# Side-chain choices in a minibinder against an Acinetobacter NlpE domain protein

Target, an NlpE N-terminal domain-containing protein from Acinetobacter (possibly one domain of it): MNNKICALSIAVISLLSLQPTYSYAMDINHKPILDTNHTAENSLDWFGEYIGTQTCKNCRSIETTLILNENKTYRLKETYIYANNHKKTIVSKGNFKFNTEHTSIITLNIYGKKRLFFIGENTATPLNTKGKNIKGATALKKMS

Starting minibinder, 85 residues: QLESFSREEFLSLFESFLDQFSEGEEDDEEYETGKPINVNGITISAENVALMPRLFFYLMTGEDEDEEEEAEKLIEELIRRLKQQ

Predicted structure:
């Protein structure tokens, strides 16, 4: 059986997998729960442009620009870089909100798939759909 | 005969969709899902169009077994829906 769903030729030469292996100082923004007045939304300068690289399951990497606007809209530009150096750029736009239970996490809904980011000081870190860290992920850094 | 919209044929169709999917990056960058599209001579109805980008994002950004399972369910659903066209 040929298990190449992603072996569609768009996937697949993980030999050139240039995973970002930078283990980074975690943005452990686990501020004391006692301080509900210091949420990311009201305490951080979160609107702006975040740039960085995301891990990619079936490509080499995803160059990423995430813009968060003060009116709670976003623009997410992702350039998927494949092992053969082909690139595909996809832009998504919409509204986001800060989660009420995990107040540093924002949720985007892109074609029905939730995309979560942890908002820290000048950082936006991608999370999986369960709100957990992604192995090998690094934070997007706010540029302005 | 009957068939035969196989998994391999769907994956080939999906690959061709991806080539079109990234073409809308200029001023109106978000992919429009309210109208049918044609990919390799196959029309994908408006009601099915949004599922194609969703599958792409599960395949590229999914990180665990549950997300892989969602991708497989979506493939099966898309094959079923496209056979009905």
């Amino acid at each position: 059986m040929n298990n190449k769903i992603c072996a569609l030729s768009i996937a697949v030469i993980s030999l050139l997998s240039l995973q970002p292996t930078y283990s980074y100082a975690m943005d452990i923004n686990h501020k004391p729960i006692l301080d509900t007045n210091h949420t990311a939304e009201n305490s951080l300068d979160w609107f702006g442009e975040y740039i960085g690289t995301q891990t990619c399951k079936n490509c080499r990497s995803i160059e990423t620009t995430l813009i968060l606007n003060e009116n709670k809209t976003y623009r997410l530009k992702e350039t998927y870089i494949y092992a053969n150096n082909h690139k595909k750029t996809i832009v998504s736009k919409g509204n986001f909100k800060f989660n009420t239970e995990h107040t540093s996490i924002i949720t985007l809904n892109i074609y029905g798939k939730k995309r979560l980011f942890f908002i820290g000081e000048n950082t936006a870190t991608p999370l999986n759909t369960k709100g957990k860290n992604i192995k090998g992920a690094t934070a997007l850094k706010k540029m302005s | 005969q009957l068939e035969s919209f196989s998994r391999e044929e769907f994956l080939s169709l999906f690959e061709s969709f991806l080539d079109q999917f990234s073409e809308g990056e200029e001023d109106d960058e978000e992919y429009e899902t309210g109208k049918p599209i044609n990919v390799n001579g196959i029309t994908i109805s408006a009601e099915n169009v949004a599922l194609m980008p969703r599958l792409f994002f599960y395949l590229m950004t999914g990180e665990d077994e549950d997300e892989e399972e969602e991708a497989e369910k979506l493939i099966e659903e898309l094959i079923r829906r496209l056979k009905q066209q």

The target site combined hydrophobic residues (Y80, Y82, I90 and I110 on strands, Y111 on a loop) with basic ones (K57, K88, K113 and R115). The binder initially met it mainly through helix 3, flanked by helix 1 and an acidic loop. All structures and binding outcomes here were computed, not measured.

## Round 1: E25S/Y58Q

Binder loop residue E25 had no stable contact, while Y58 in helix 3 lay against target K113. Predicted engagement was comparable to that of the parent sequence, the best design so far, which was kept. Q58 only grazed target T129, but new contacts in a shifted pose, including binder A50 against target Y111, may have compensated.

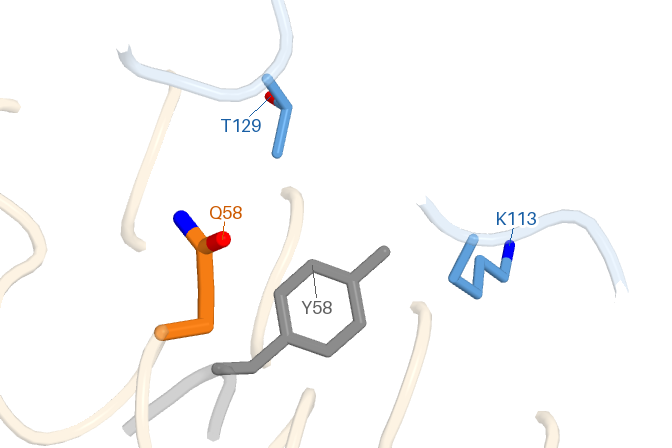
Y58Q with target K113 and T129, showing the old side chain in gray, the new one in orange and target residues in blue. Dashes in these pictures mark polar contacts in a single prediction; the discussion ignores those that don't recur across predictions.

## Round 2: E29M

E29, in binder helix 2, made no lasting target contact. The substitution was expected to weaken the complex and was dropped. M29 merely brushed target V91, so it may have given up a favorable charge for very little burial.

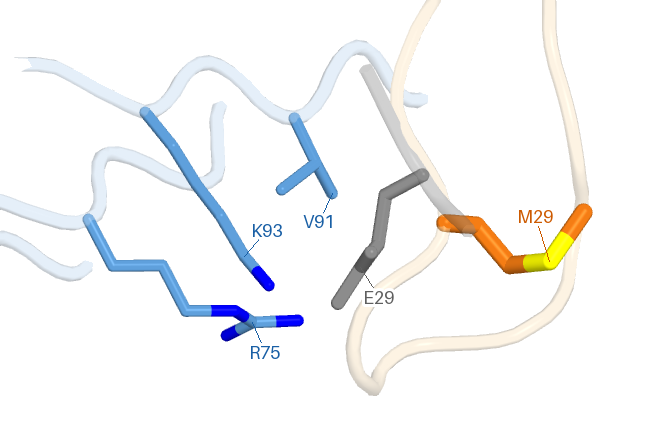
E29M with target R75, V91 and K93.

## Round 3: M60K

M60, in binder helix 3, nestled among target C56, N58, Y80 and Y82 and shared a backbone hydrogen bond with target K57. Predicted binding worsened sharply, so methionine stayed. No reliable pose emerged, plausibly because this partly aromatic pocket could not accommodate a buried charge.

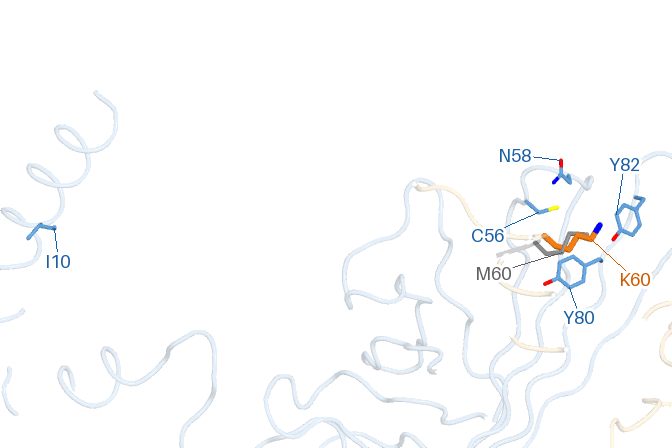
M60K with target I10, C56, N58, Y80 and Y82.

## Round 4: F57K/T61W

In binder helix 3, F57 contacted target I90, I110 and Y111, and T61 hydrogen-bonded to target K113. Modelled engagement fell far below that of the parent sequence, and the pair was discarded. The binder could not be placed with confidence. Either lysine on a hydrophobic patch or tryptophan's bulk could have been responsible.

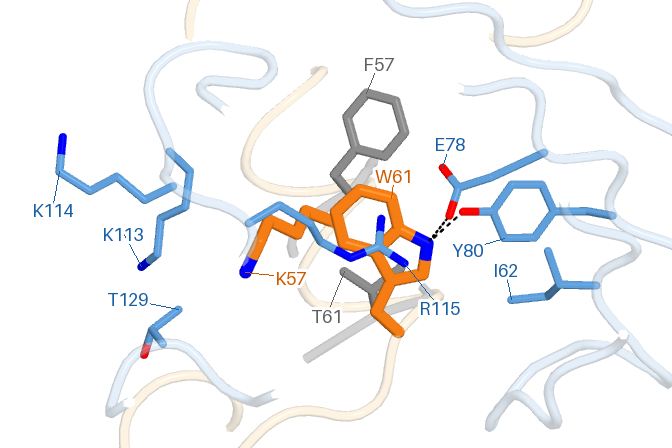
F57K/T61W with target residues including I62, Y80, K113 and R115.

## Round 5: E72A

Binder E72, in helix 4, had no regular target partner. Alanine was predicted to weaken the complex and was not kept. It skimmed target L15 as the pose moved, and helix 1 gained contacts with the target's hydrophobic N-terminal stretch. Losing the salt bridge from binder D19 to target K88 may have outweighed these.

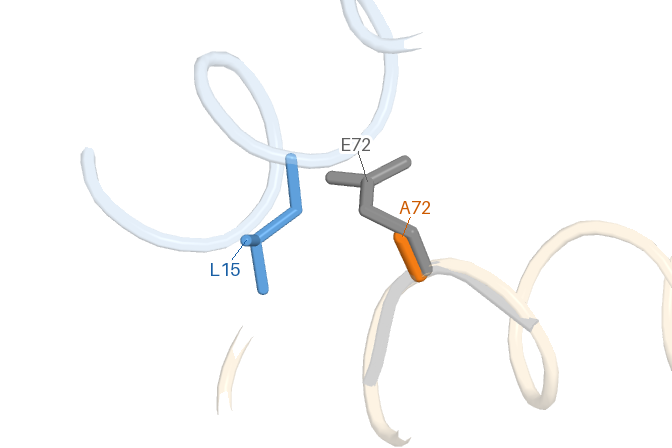
E72A with target L15, the old binder overlaid on the new pose.

## Round 6: E25Y/F56M

Binder E25 had no steady partner, whereas F56 in helix 3 rested on target Y80 and I90. Computed binding worsened, and both substitutions were dropped. Y25 scarcely reached target V91, and M56 kept both partners. Flexible methionine may have fitted them less well than a ring, though neither change was tested alone.

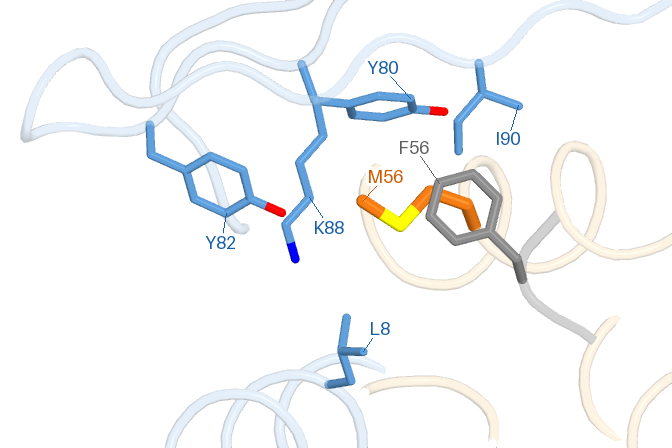
F56M with target L8, Y80, Y82, K88 and I90.

## Round 7: S22Q/E63F

Binder S22 in helix 1 touched target K88, and binder loop residue E63 touched target I134. Predicted engagement was greatly reduced, so the parent sequence stood. With no trustworthy pose, crowding at position 22 and loss of an acid near a basic surface were both possible explanations.

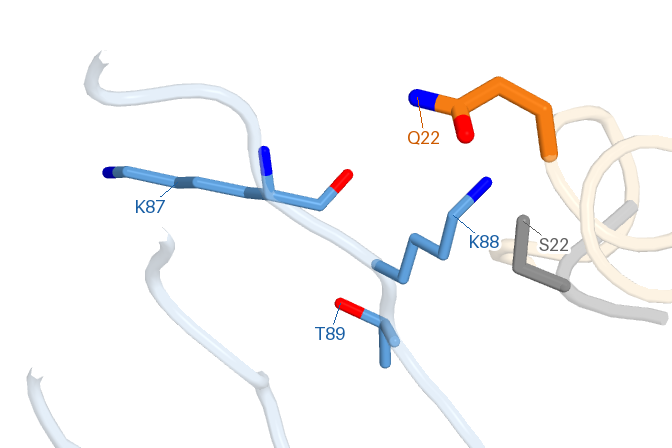
S22Q with target K87, K88 and T89, the variant overlaid on the earlier pose.

## Round 8: P53V

P53, in binder helix 3, leaned on target Y111. Valine was expected to strengthen the complex and entered the parent sequence. It reached both I90 and Y111 on the target, and in the shifted pose binder F21 formed a backbone hydrogen bond with target T89. Valine probably covered the hydrophobic patch better, while restoring the backbone NH that proline lacks.

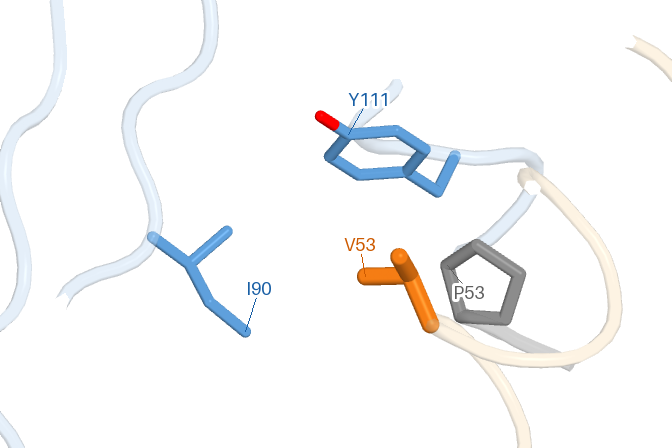
P53V with target I90 and Y111.

## Round 9: L18F/E30N

Binder L18 in helix 1 contacted target K88, while E30 in helix 2 touched target V91 and formed salt bridges with target R75 and K93. Modelled binding worsened, and the pair was set aside. F18 added target I90, but N30 held no stable contact, and helix 1 lost hydrogen bonds to target K88 and T89 as the pose changed. The polar losses likely exceeded the packing gain.

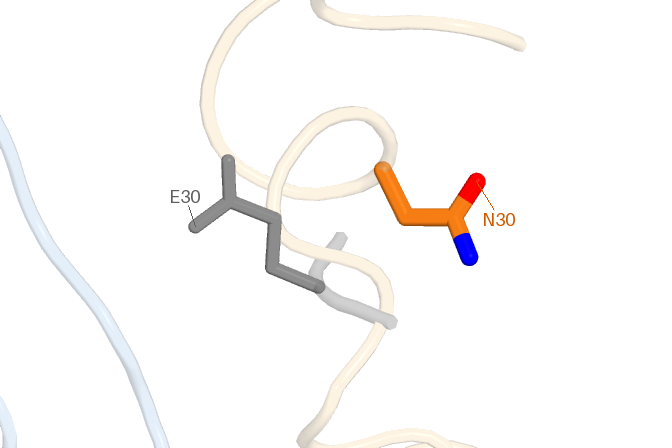
E30N, the old binder overlaid on the new pose, with no target residue close enough to draw.

## Round 10: A50P/F57L

In binder helix 3, A50 grazed target Y111, and F57 spanned target Y80, I90, I110, Y111 and K113. Predicted engagement was about level with the parent sequence, which was retained. P50 still grazed target Y111, and L57 kept target I110 and Y111 in an altered pose. A smaller hydrophobe apparently sufficed, perhaps helped by new contacts elsewhere.

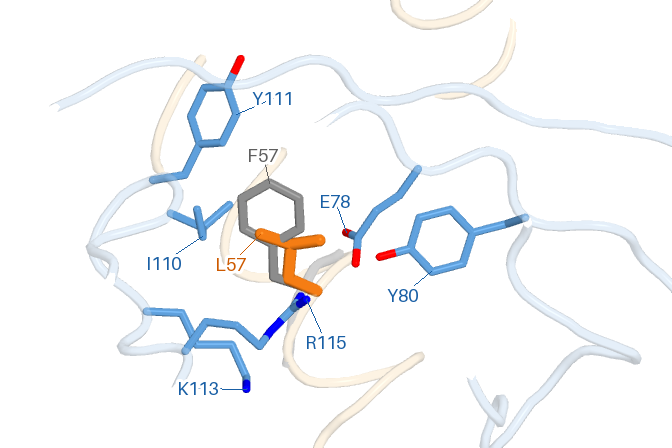
F57L with target residues including Y80, I110 and Y111, the old binder overlaid on the new pose.

## Round 11: S22A/T61L

By now binder S22 hydrogen-bonded to target K88, and binder T61 only skimmed target T55, K57, I62 and Y80. The pair was predicted to strengthen the complex and joined P53V in the parent sequence. A22 packed against target K88 and made a backbone hydrogen bond with target T89, while L61 lay against target R115. The pose shifted, giving binder E63 salt bridges to target K113 and R115. Nonpolar groups may suit the aliphatic stems of lysine and arginine, but neither substitution could be credited alone.

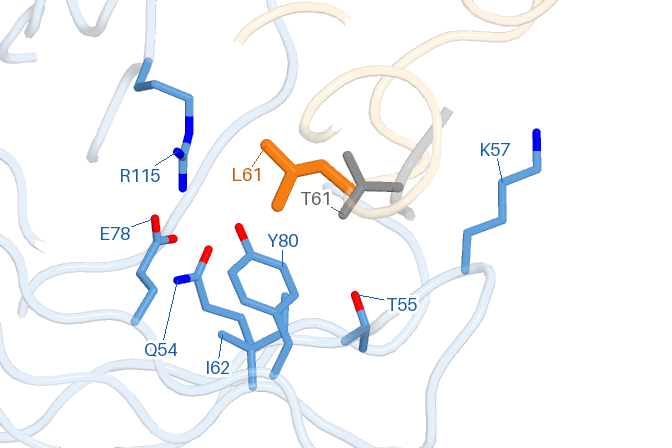
T61L with target residues including T55, I62, Y80 and R115.

## Round 12: E25D/A50E

Binder E25 still lacked a partner, and A50 sat against target Y111. Computed binding held, and the parent sequence stayed. D25 gained a salt bridge to target K87 and a backbone hydrogen bond to target K77, while E50 remained on target Y111. The added contacts did not explain the flat result.

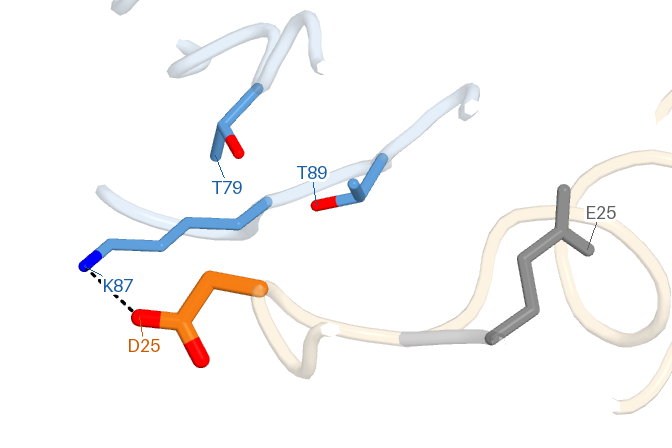
E25D with target T79, K87 and T89, the old binder overlaid on the new pose.

## Round 13: A22L

Binder A22 touched target K88 and bonded to the backbone of target T89. Leucine reduced predicted engagement, so alanine stayed. L22 contacted target K88 and I90, but the backbone bond disappeared and binder F56 lost target I90. The larger side chain probably prevented a close approach to the strand.

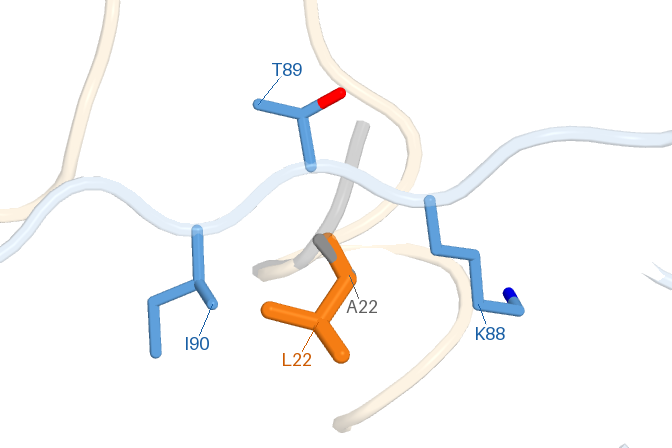
A22L with target K88, T89 and I90, the old binder overlaid on the new pose.

## Round 14: E25D/F57L

Binder E25 had no persistent contact, while F57 met target I90, I110 and K113. The pair was expected to leave the complex about as strong and was not adopted. D25 found no partner this time, and L57 contacted target I110 and Y111. Binder F21 and V53 picked up target I90, possibly covering for the missing ring.

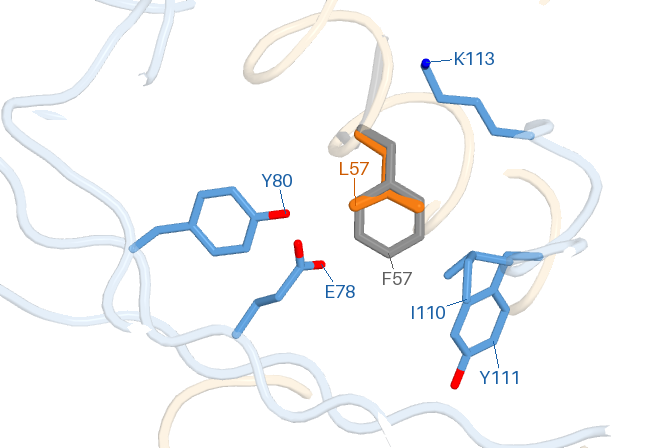
F57L with target residues including I110, Y111 and K113, the old binder overlaid on the new pose.

## Round 15: E76D

E76, in binder helix 4, had no stable target contact. Predicted binding held, leaving the parent sequence in place. D76 was equally uninvolved, and a lost hydrogen bond from binder D64 to the target T129 backbone apparently cost little.

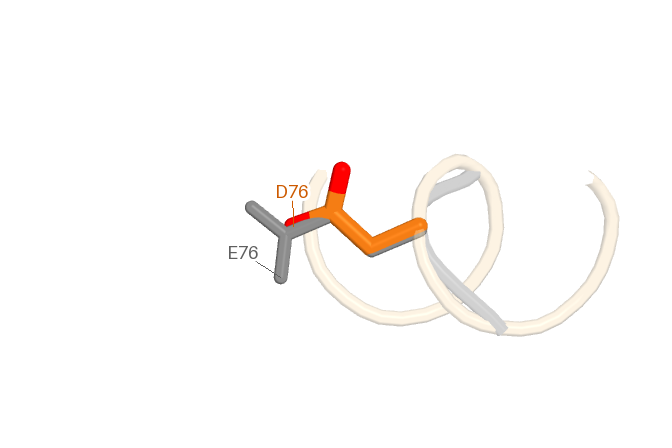
E76D, the old binder overlaid on the new pose, with no target residue near enough to show.

## Round 16: L11K

Binder L11 in helix 1 had originally touched target L8 but no longer had a consistent partner. Modelled engagement was comparable to that of the parent sequence, which was kept. K11 made no lasting contact either, probably explaining why the charge was tolerated.

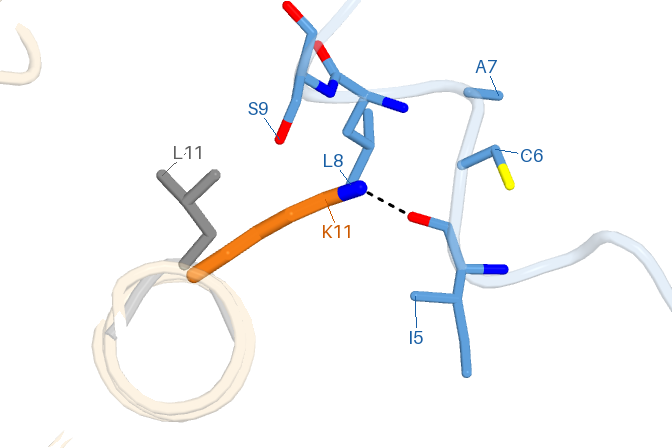
L11K with target I5, C6, A7, L8 and S9, the old binder overlaid on the new pose.

## The final design and what this target favors

The best design carried S22A/P53V/T61L, with a confidently modelled interface and far better predicted binding than the start.

Final sequence: QLESFSREEFLSLFESFLDQFAEGEEDDEEYETGKPINVNGITISAENVALMVRLFFYLMLGEDEDEEEEAEKLIEELIRRLKQQ

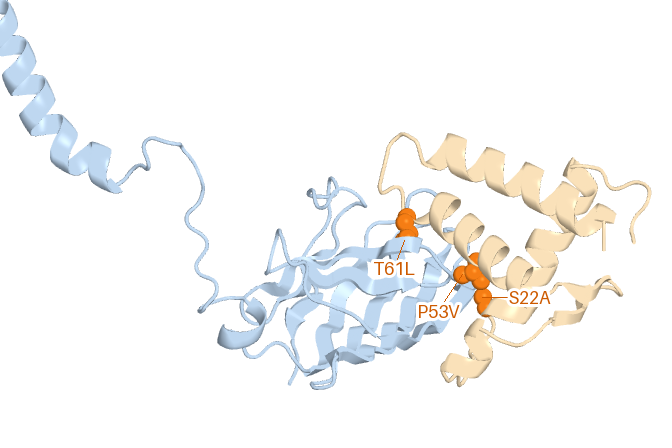
The final complex, with the target pale blue, the binder pale orange and side chains that differ from the start as orange spheres.

The predictions favor a hydrophobic face on binder helix 3: methionine at 60 beside target Y80 and Y82, valine at 53 on target Y111, and probably phenylalanine at 56 on target Y80 and I90. Position 57 accepted phenylalanine or leucine against target I110. Leucine at 61, on target R115, was favored together with alanine at 22, close to the target T89 backbone.

Around that face, the models favor acids opposite the target's basic residues: binder D19 with target K88, binder E63 with target K113 and R115, and binder E68 with target K57.

In the binder, the predictions argue against lysine at 60, bulk at 22, and the pairs F57K/T61W, S22Q/E63F and L18F/E30N. They also disfavor nonpolar replacements for E29 and E72, even though neither had a steady target contact.